A nanobody against a Shewanella adhesin head domain

The starting design is a nanobody of 113 residues that sits against strands and a loop of its target, the auto-transporter adhesin head GIN domain-containing protein from Shewanella. Every complex described here is modeled, and every binding outcome is a prediction rather than a measurement.

Target sequence: MYQVFRSFCALASVILPLQLAFAADNNIRLVQSDLELELGCIKSTQALSIALTLPKVFALSQDRSSLIIQNNNHVVAKLSGEASIRKFTGEANVDWLQSLTEIENAELTLEAISFRTGNTAISQFNLEKHKNNLSTFSASCKL

Starting design: QVQLQESGGGLVQPGGSLRLSCAASGTIVRLSNMGWYRQAPGKERELVASITTLSNIVYAESVEGRFTISRDNVKNTLYLQMNSLKPEDTAMYYCRDIDTDSWGQGTQVTVSS

Residues are numbered sequentially along each chain, not by an antibody scheme. In the binder's CDR2, Thr52 and Asn56 hydrogen-bond to the target's Glu111, and Asn56 also bonds to Gln70. Thr53 and Leu54 rest against the target's Ile122, while Val58 lies on Ile68, Ile113 and Phe115. From the framework, Leu47 and Ala60 also meet Phe115, and Glu44 and Glu61 form salt bridges with the target's Arg116 and Arg64, respectively. The binder's Tyr37 and Arg96 hydrogen-bond to the backbone of the target's Thr117. Each substitution is made in the best design so far and judged against it.

If the binder carried L54V, would its binding get stronger? No, it is predicted to weaken sharply. Leu54 in CDR2 leans on the target's Glu111 and Ile122, and with valine no reliable binding pose emerges. Valine is one carbon shorter, so it may fail to reach across to those neighbors.

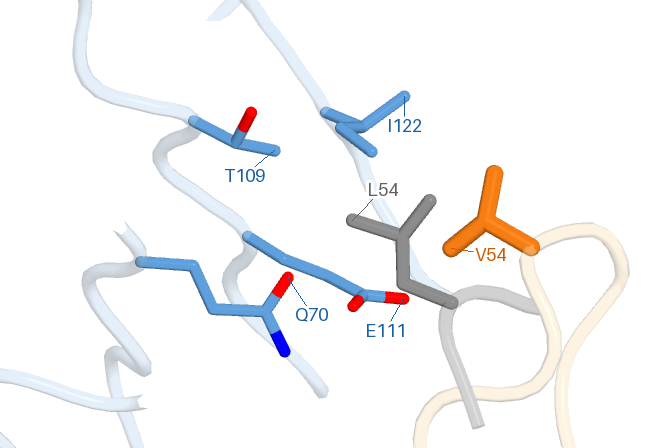
Close-up of L54V near the target's Glu111 and Ile122, with the old side chain gray, the new one orange and target residues blue. Dashes in these pictures mark polar contacts in a single prediction; the text goes by what most predictions agree on, which may be fewer bonds.

Can the R96E variant out-bind the best design so far? No, it is predicted to fall far short. Arg96 in CDR3 hydrogen-bonds to the backbone of the target's Thr117, and the variant has no dependable pose. Glutamate is shorter, oppositely charged and unable to donate a hydrogen bond, so it probably cannot hold this loop as arginine does.

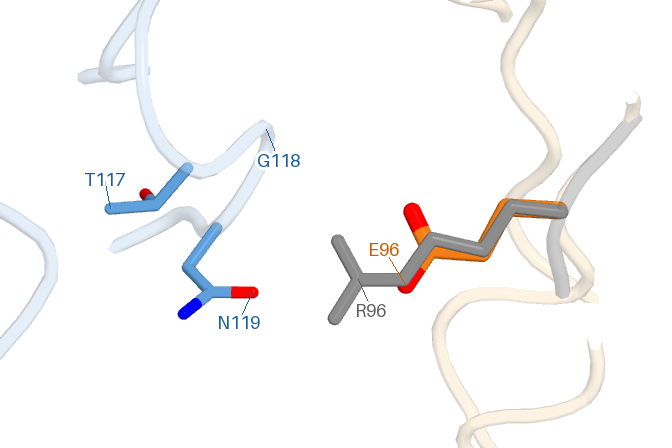
R96E laid onto the earlier design's pose, with the target's Thr117, Gly118 and Asn119.

Would N56R hurt how this binder sticks to the target? Yes, it is predicted to hurt badly. Asn56 touches the target's Ile68 while hydrogen-bonding to Gln70 and Glu111. Arginine might seem a natural partner for that glutamate, yet the modeled complex becomes uncertain. Its long side chain probably fits poorly where a compact amide sits.

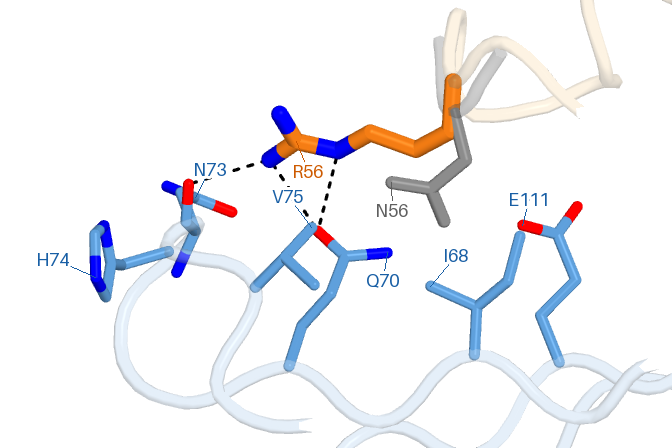
N56R among the target's Ile68, Gln70, Val75 and Glu111.

What is the effect of T52N on binding? Strongly negative, by prediction. Thr52 in CDR2 both presses against the target's Glu111 and hydrogen-bonds to it, whereas the asparagine variant finds no convincing placement. Asparagine is polar too, but its bonding groups lie farther from the backbone, which may spoil a close fit.

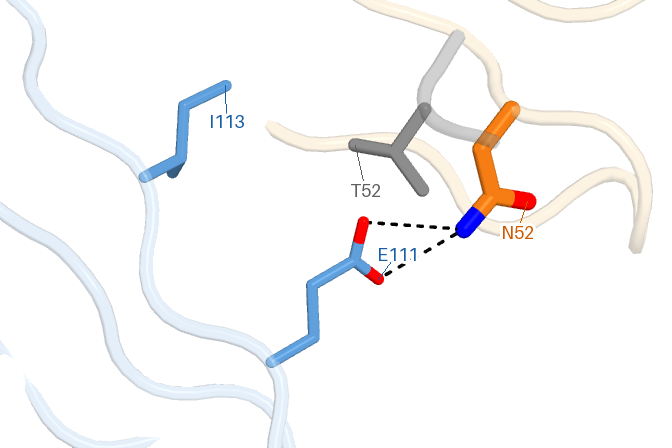
T52N beside the target's Glu111 and Ile113.

Is the V58I variant's binding stronger or weaker? Weaker, as modeled. Isoleucine at this CDR2 position touches the same target residues as valine: Ile68, Ile113 and Phe115. The extra carbon brings no new partner, and the contacts alone do not explain the decline.

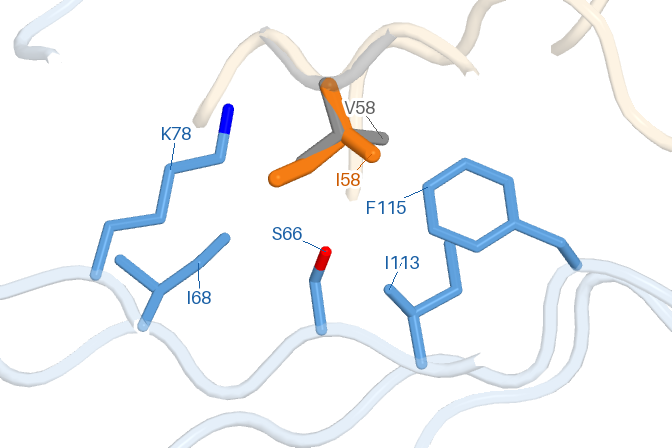
V58I with the old binder laid onto the new pose, near the target's Ile68, Ile113 and Phe115.

How would binding shift if the binder took on N56M? It is expected to weaken greatly. Methionine could in principle keep asparagine's contact with the target's Ile68, but it cannot supply the amide's hydrogen bonds to Gln70 and Glu111. No trustworthy pose results, suggesting that a greasy side chain is a poor match for this partly polar spot.

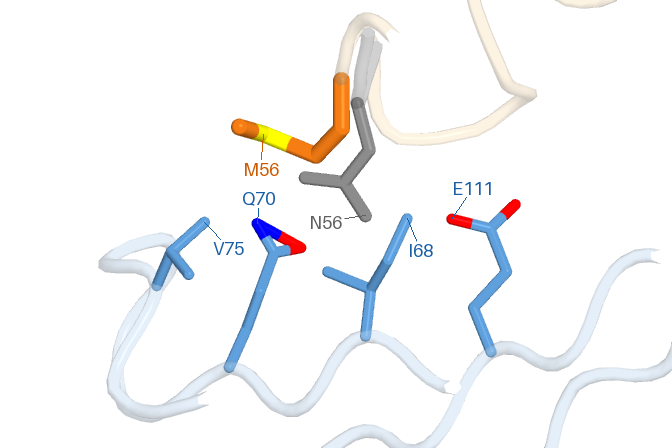
N56M with the target's Ile68, Gln70, Val75 and Glu111.

If the binder carried L31Y, would it bind more strongly? No, the prediction is for much weaker binding. Leu31 in CDR1 has no lasting contact with the target, yet tyrosine leaves the binder without a settled pose. The contacts offer no explanation, though the larger ring might disturb the binder's own loops.

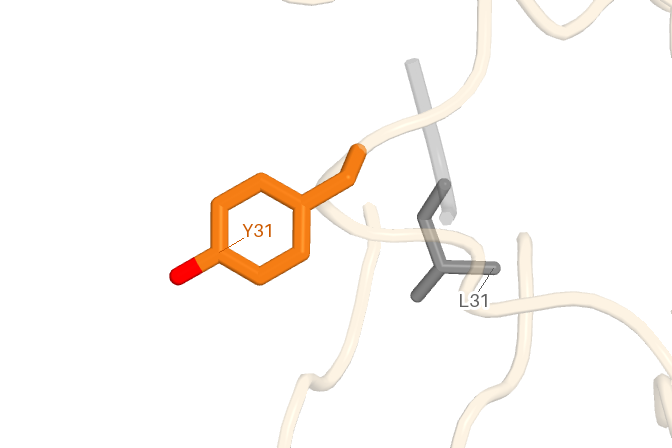
L31Y laid onto the earlier design's pose, with no target residue close enough to be drawn.

Can the N56H variant out-bind the best design so far? No, it falls short in the prediction. Histidine stays against the target's Ile68 but loses asparagine's hydrogen bonds to Gln70 and Glu111. Nearby, the binder's Leu54 gains contact with Gln70, while Val58 loses Ile68. The ring apparently occupies the site without placing its polar atoms usefully.

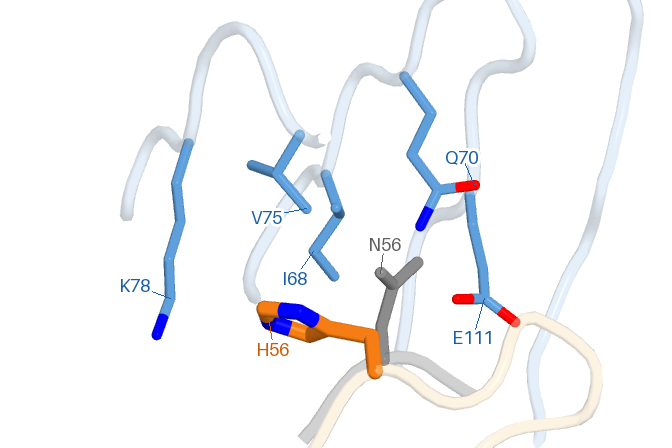
N56H among the target's Ile68, Gln70, Lys78 and Glu111.

Would V58F hurt how this binder sticks? No, it is predicted to help. Phenylalanine keeps valine's contacts with the target's Ile68, Ile113 and Phe115 and extends to Ser66 and Glu111. The backbone of the binder's Leu54 gains a hydrogen bond to Gln70, although Thr53 loses touch with Ile122. A broad, flat ring seems to cover this largely hydrophobic patch better than a small branched side chain. V58F is carried forward.

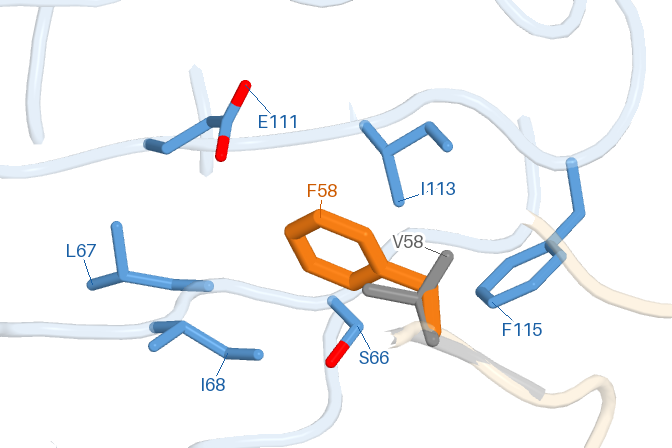
V58F with the old binder laid onto the new pose, near the target's Ser66, Ile68, Glu111, Ile113 and Phe115.

What is the effect of L54I on binding? Positive, according to the prediction. Like leucine, isoleucine rests on the target's Glu111 and Ile122, and the backbone bond to Gln70 remains. Elsewhere, the binder's Leu47 loses its backbone hydrogen bond to the target's Phe115, and Ala60 loses contact with the same residue, so the contacts do not account for the gain. Isoleucine has leucine's size with valine's branching, and may offer a better shape while keeping enough reach. L54I joins V58F in the best design so far.

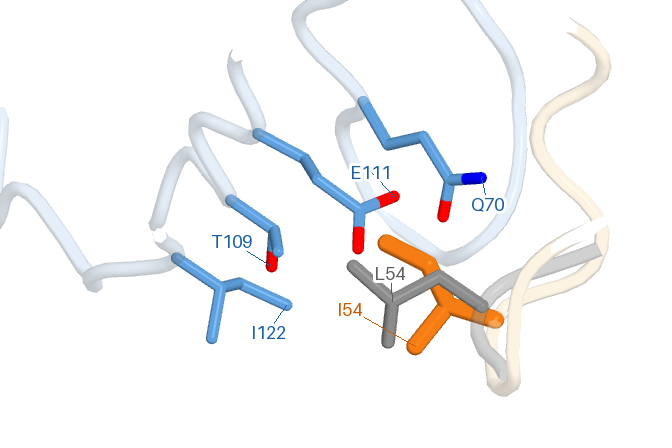
L54I beside the target's Gln70, Thr109, Glu111 and Ile122.

Is the F58G variant's binding stronger or weaker? Much weaker, by prediction. Glycine removes the whole side chain that spans the target's Ser66, Ile68, Glu111, Ile113 and Phe115, and no credible pose remains. The patch is presumably left uncovered, and the added backbone flexibility may also loosen CDR2.

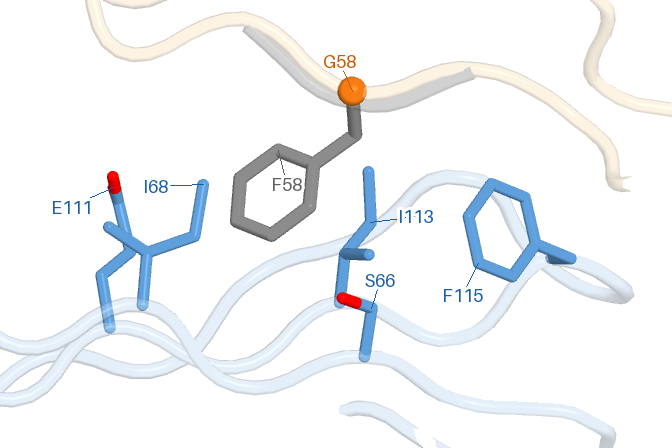
F58G laid onto the earlier design's pose, with the target's Ser66, Ile68, Glu111, Ile113 and Phe115.

How would binding shift if the binder took on S50P? It is expected to stay about the same. Ser50 in CDR2 only grazes the target's Ile113, while proline sits properly against it, and the binder's Ala60 regains Phe115. However, the binder's Leu47 loses Ile113 and its Tyr37 loses Gly118. The gains and losses appear to cancel, and Ser50 stays.

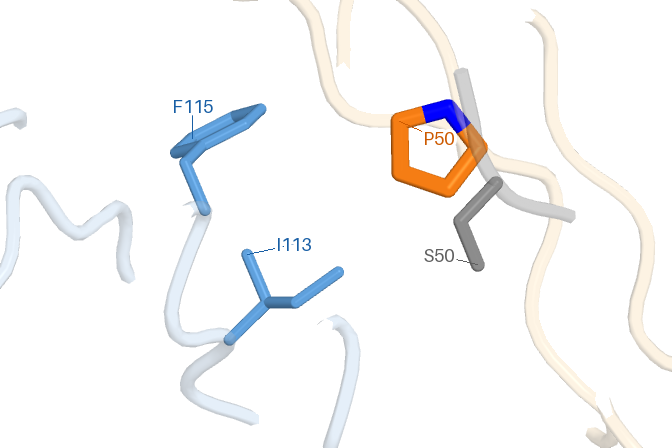
S50P next to the target's Ile113 and Phe115.

If the binder carried Y59R, would its binding get stronger? No, predicted binding is about level. Tyrosine and arginine at this CDR2 position both just brush the target's Phe115. The variant loses the salt bridges from the binder's Glu61 to the target's Arg64 and from the binder's Glu64 to the target's Lys78, which suggests that these pairs contribute little. Tyr59 is kept.

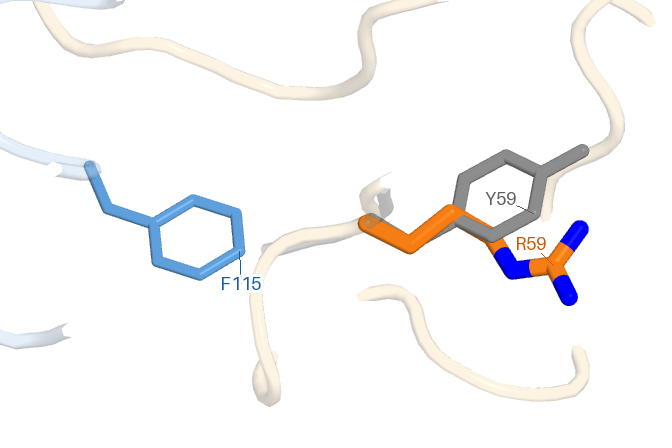
Y59R near the target's Phe115.

Can the I57K variant out-bind the best design so far? Yes, it is predicted to. This CDR2 position makes only glancing contact with the target's Ile68 and Lys78, before and after. The binder's Tyr37 loses Gly118 and its Leu47 loses Ile113, so the contacts leave the improvement unexplained. Lysine may simply suit an exposed position better than a hydrophobic residue does. I57K is carried forward with V58F and L54I.

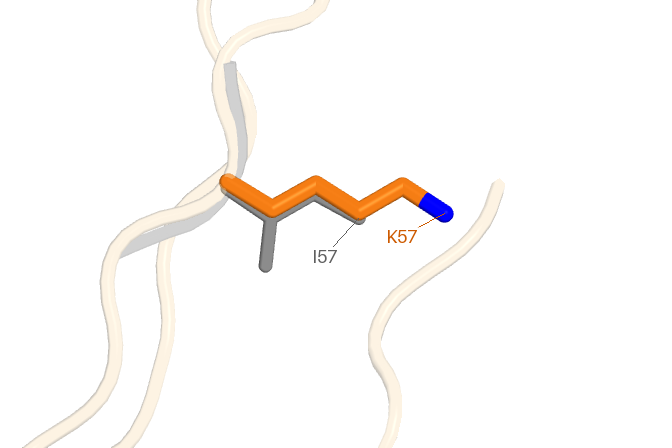
Close-up of I57K, with no target residue close enough to be drawn.

Would N56S hurt how this binder sticks? Yes, it is expected to hurt a great deal. Serine keeps the hydrogen bonds to the target's Gln70 and Glu111 but loses asparagine's snug fit against Ile68 and Gln70. The binder's Ile54 also loses its backbone bond to Gln70, while Glu61 gains a hydrogen bond to the target's Ser80. Taken with arginine, methionine and histidine, this suggests that position 56 needs both asparagine's size and its bonding pattern.

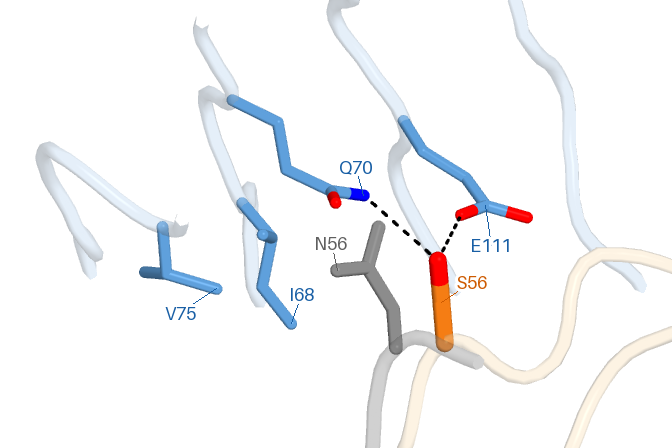
N56S with the target's Ile68, Gln70, Val75 and Glu111.

What is the effect of F58M on binding? Heavily negative, as modeled. Phe58 at this stage lies across the target's Ser66, Ile68, Glu111 and Ile113, and methionine yields no reliable pose. Methionine is large and hydrophobic but also narrow and flexible. Together with the valine, isoleucine and glycine results, this points to the ring's rigid, flat shape as the likely advantage.

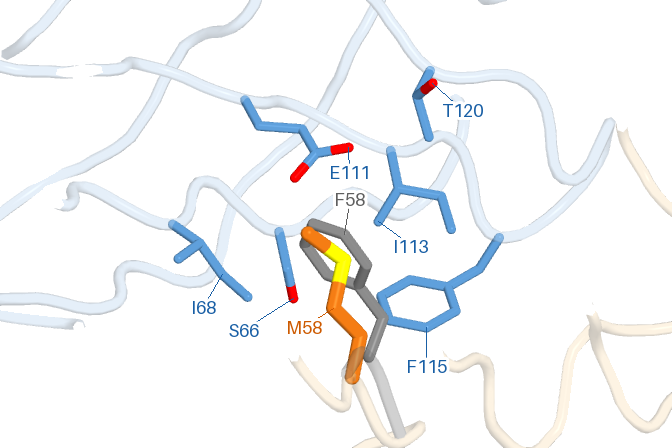
F58M among the target's Ser66, Ile68, Glu111, Ile113 and Phe115.

The best design overall carries L54I, I57K and V58F. It is predicted to bind far better than the starting design, and its interface is modeled with confidence.

Final design: QVQLQESGGGLVQPGGSLRLSCAASGTIVRLSNMGWYRQAPGKERELVASITTISNKFYAESVEGRFTISRDNVKNTLYLQMNSLKPEDTAMYYCRDIDTDSWGQGTQVTVSS

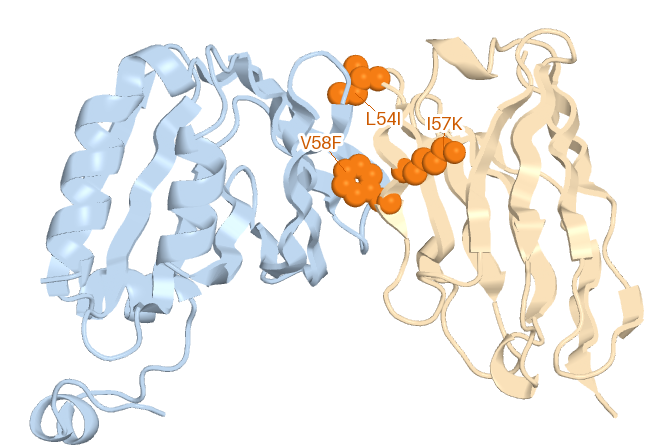
The whole final complex, with the target pale blue, the binder pale orange and the side chains that differ from the start as orange spheres.

The predictions favor a binder whose CDR2 fits closely over the target's strands. They favor phenylalanine at position 58, covering Ile68 and Ile113 and reaching Ser66 and Glu111, and isoleucine at 54, against Glu111 and Ile122 with its backbone bonded to Gln70. The polar contacts appear to need exact geometry: threonine at 52 for Glu111, and asparagine at 56 to bond with Gln70 and Glu111 while touching Ile68. At the target's loop, the favored design keeps Arg96 bonded to the backbone of Thr117 and Leu47 against Phe115, though Leu47 is never varied. Lysine is preferred to isoleucine at 57, while positions 50 and 59 tolerate the substitutions tried.

The predictions argue against valine at 54, a narrow or absent side chain at 58, and any of the tested replacements for the binder's Thr52, Asn56 or Arg96. They also disfavor tyrosine at 31, even though the leucine there has no steady partner on the target. At the center of this interface, matching shape seems to matter as much as matching polarity or hydrophobicity.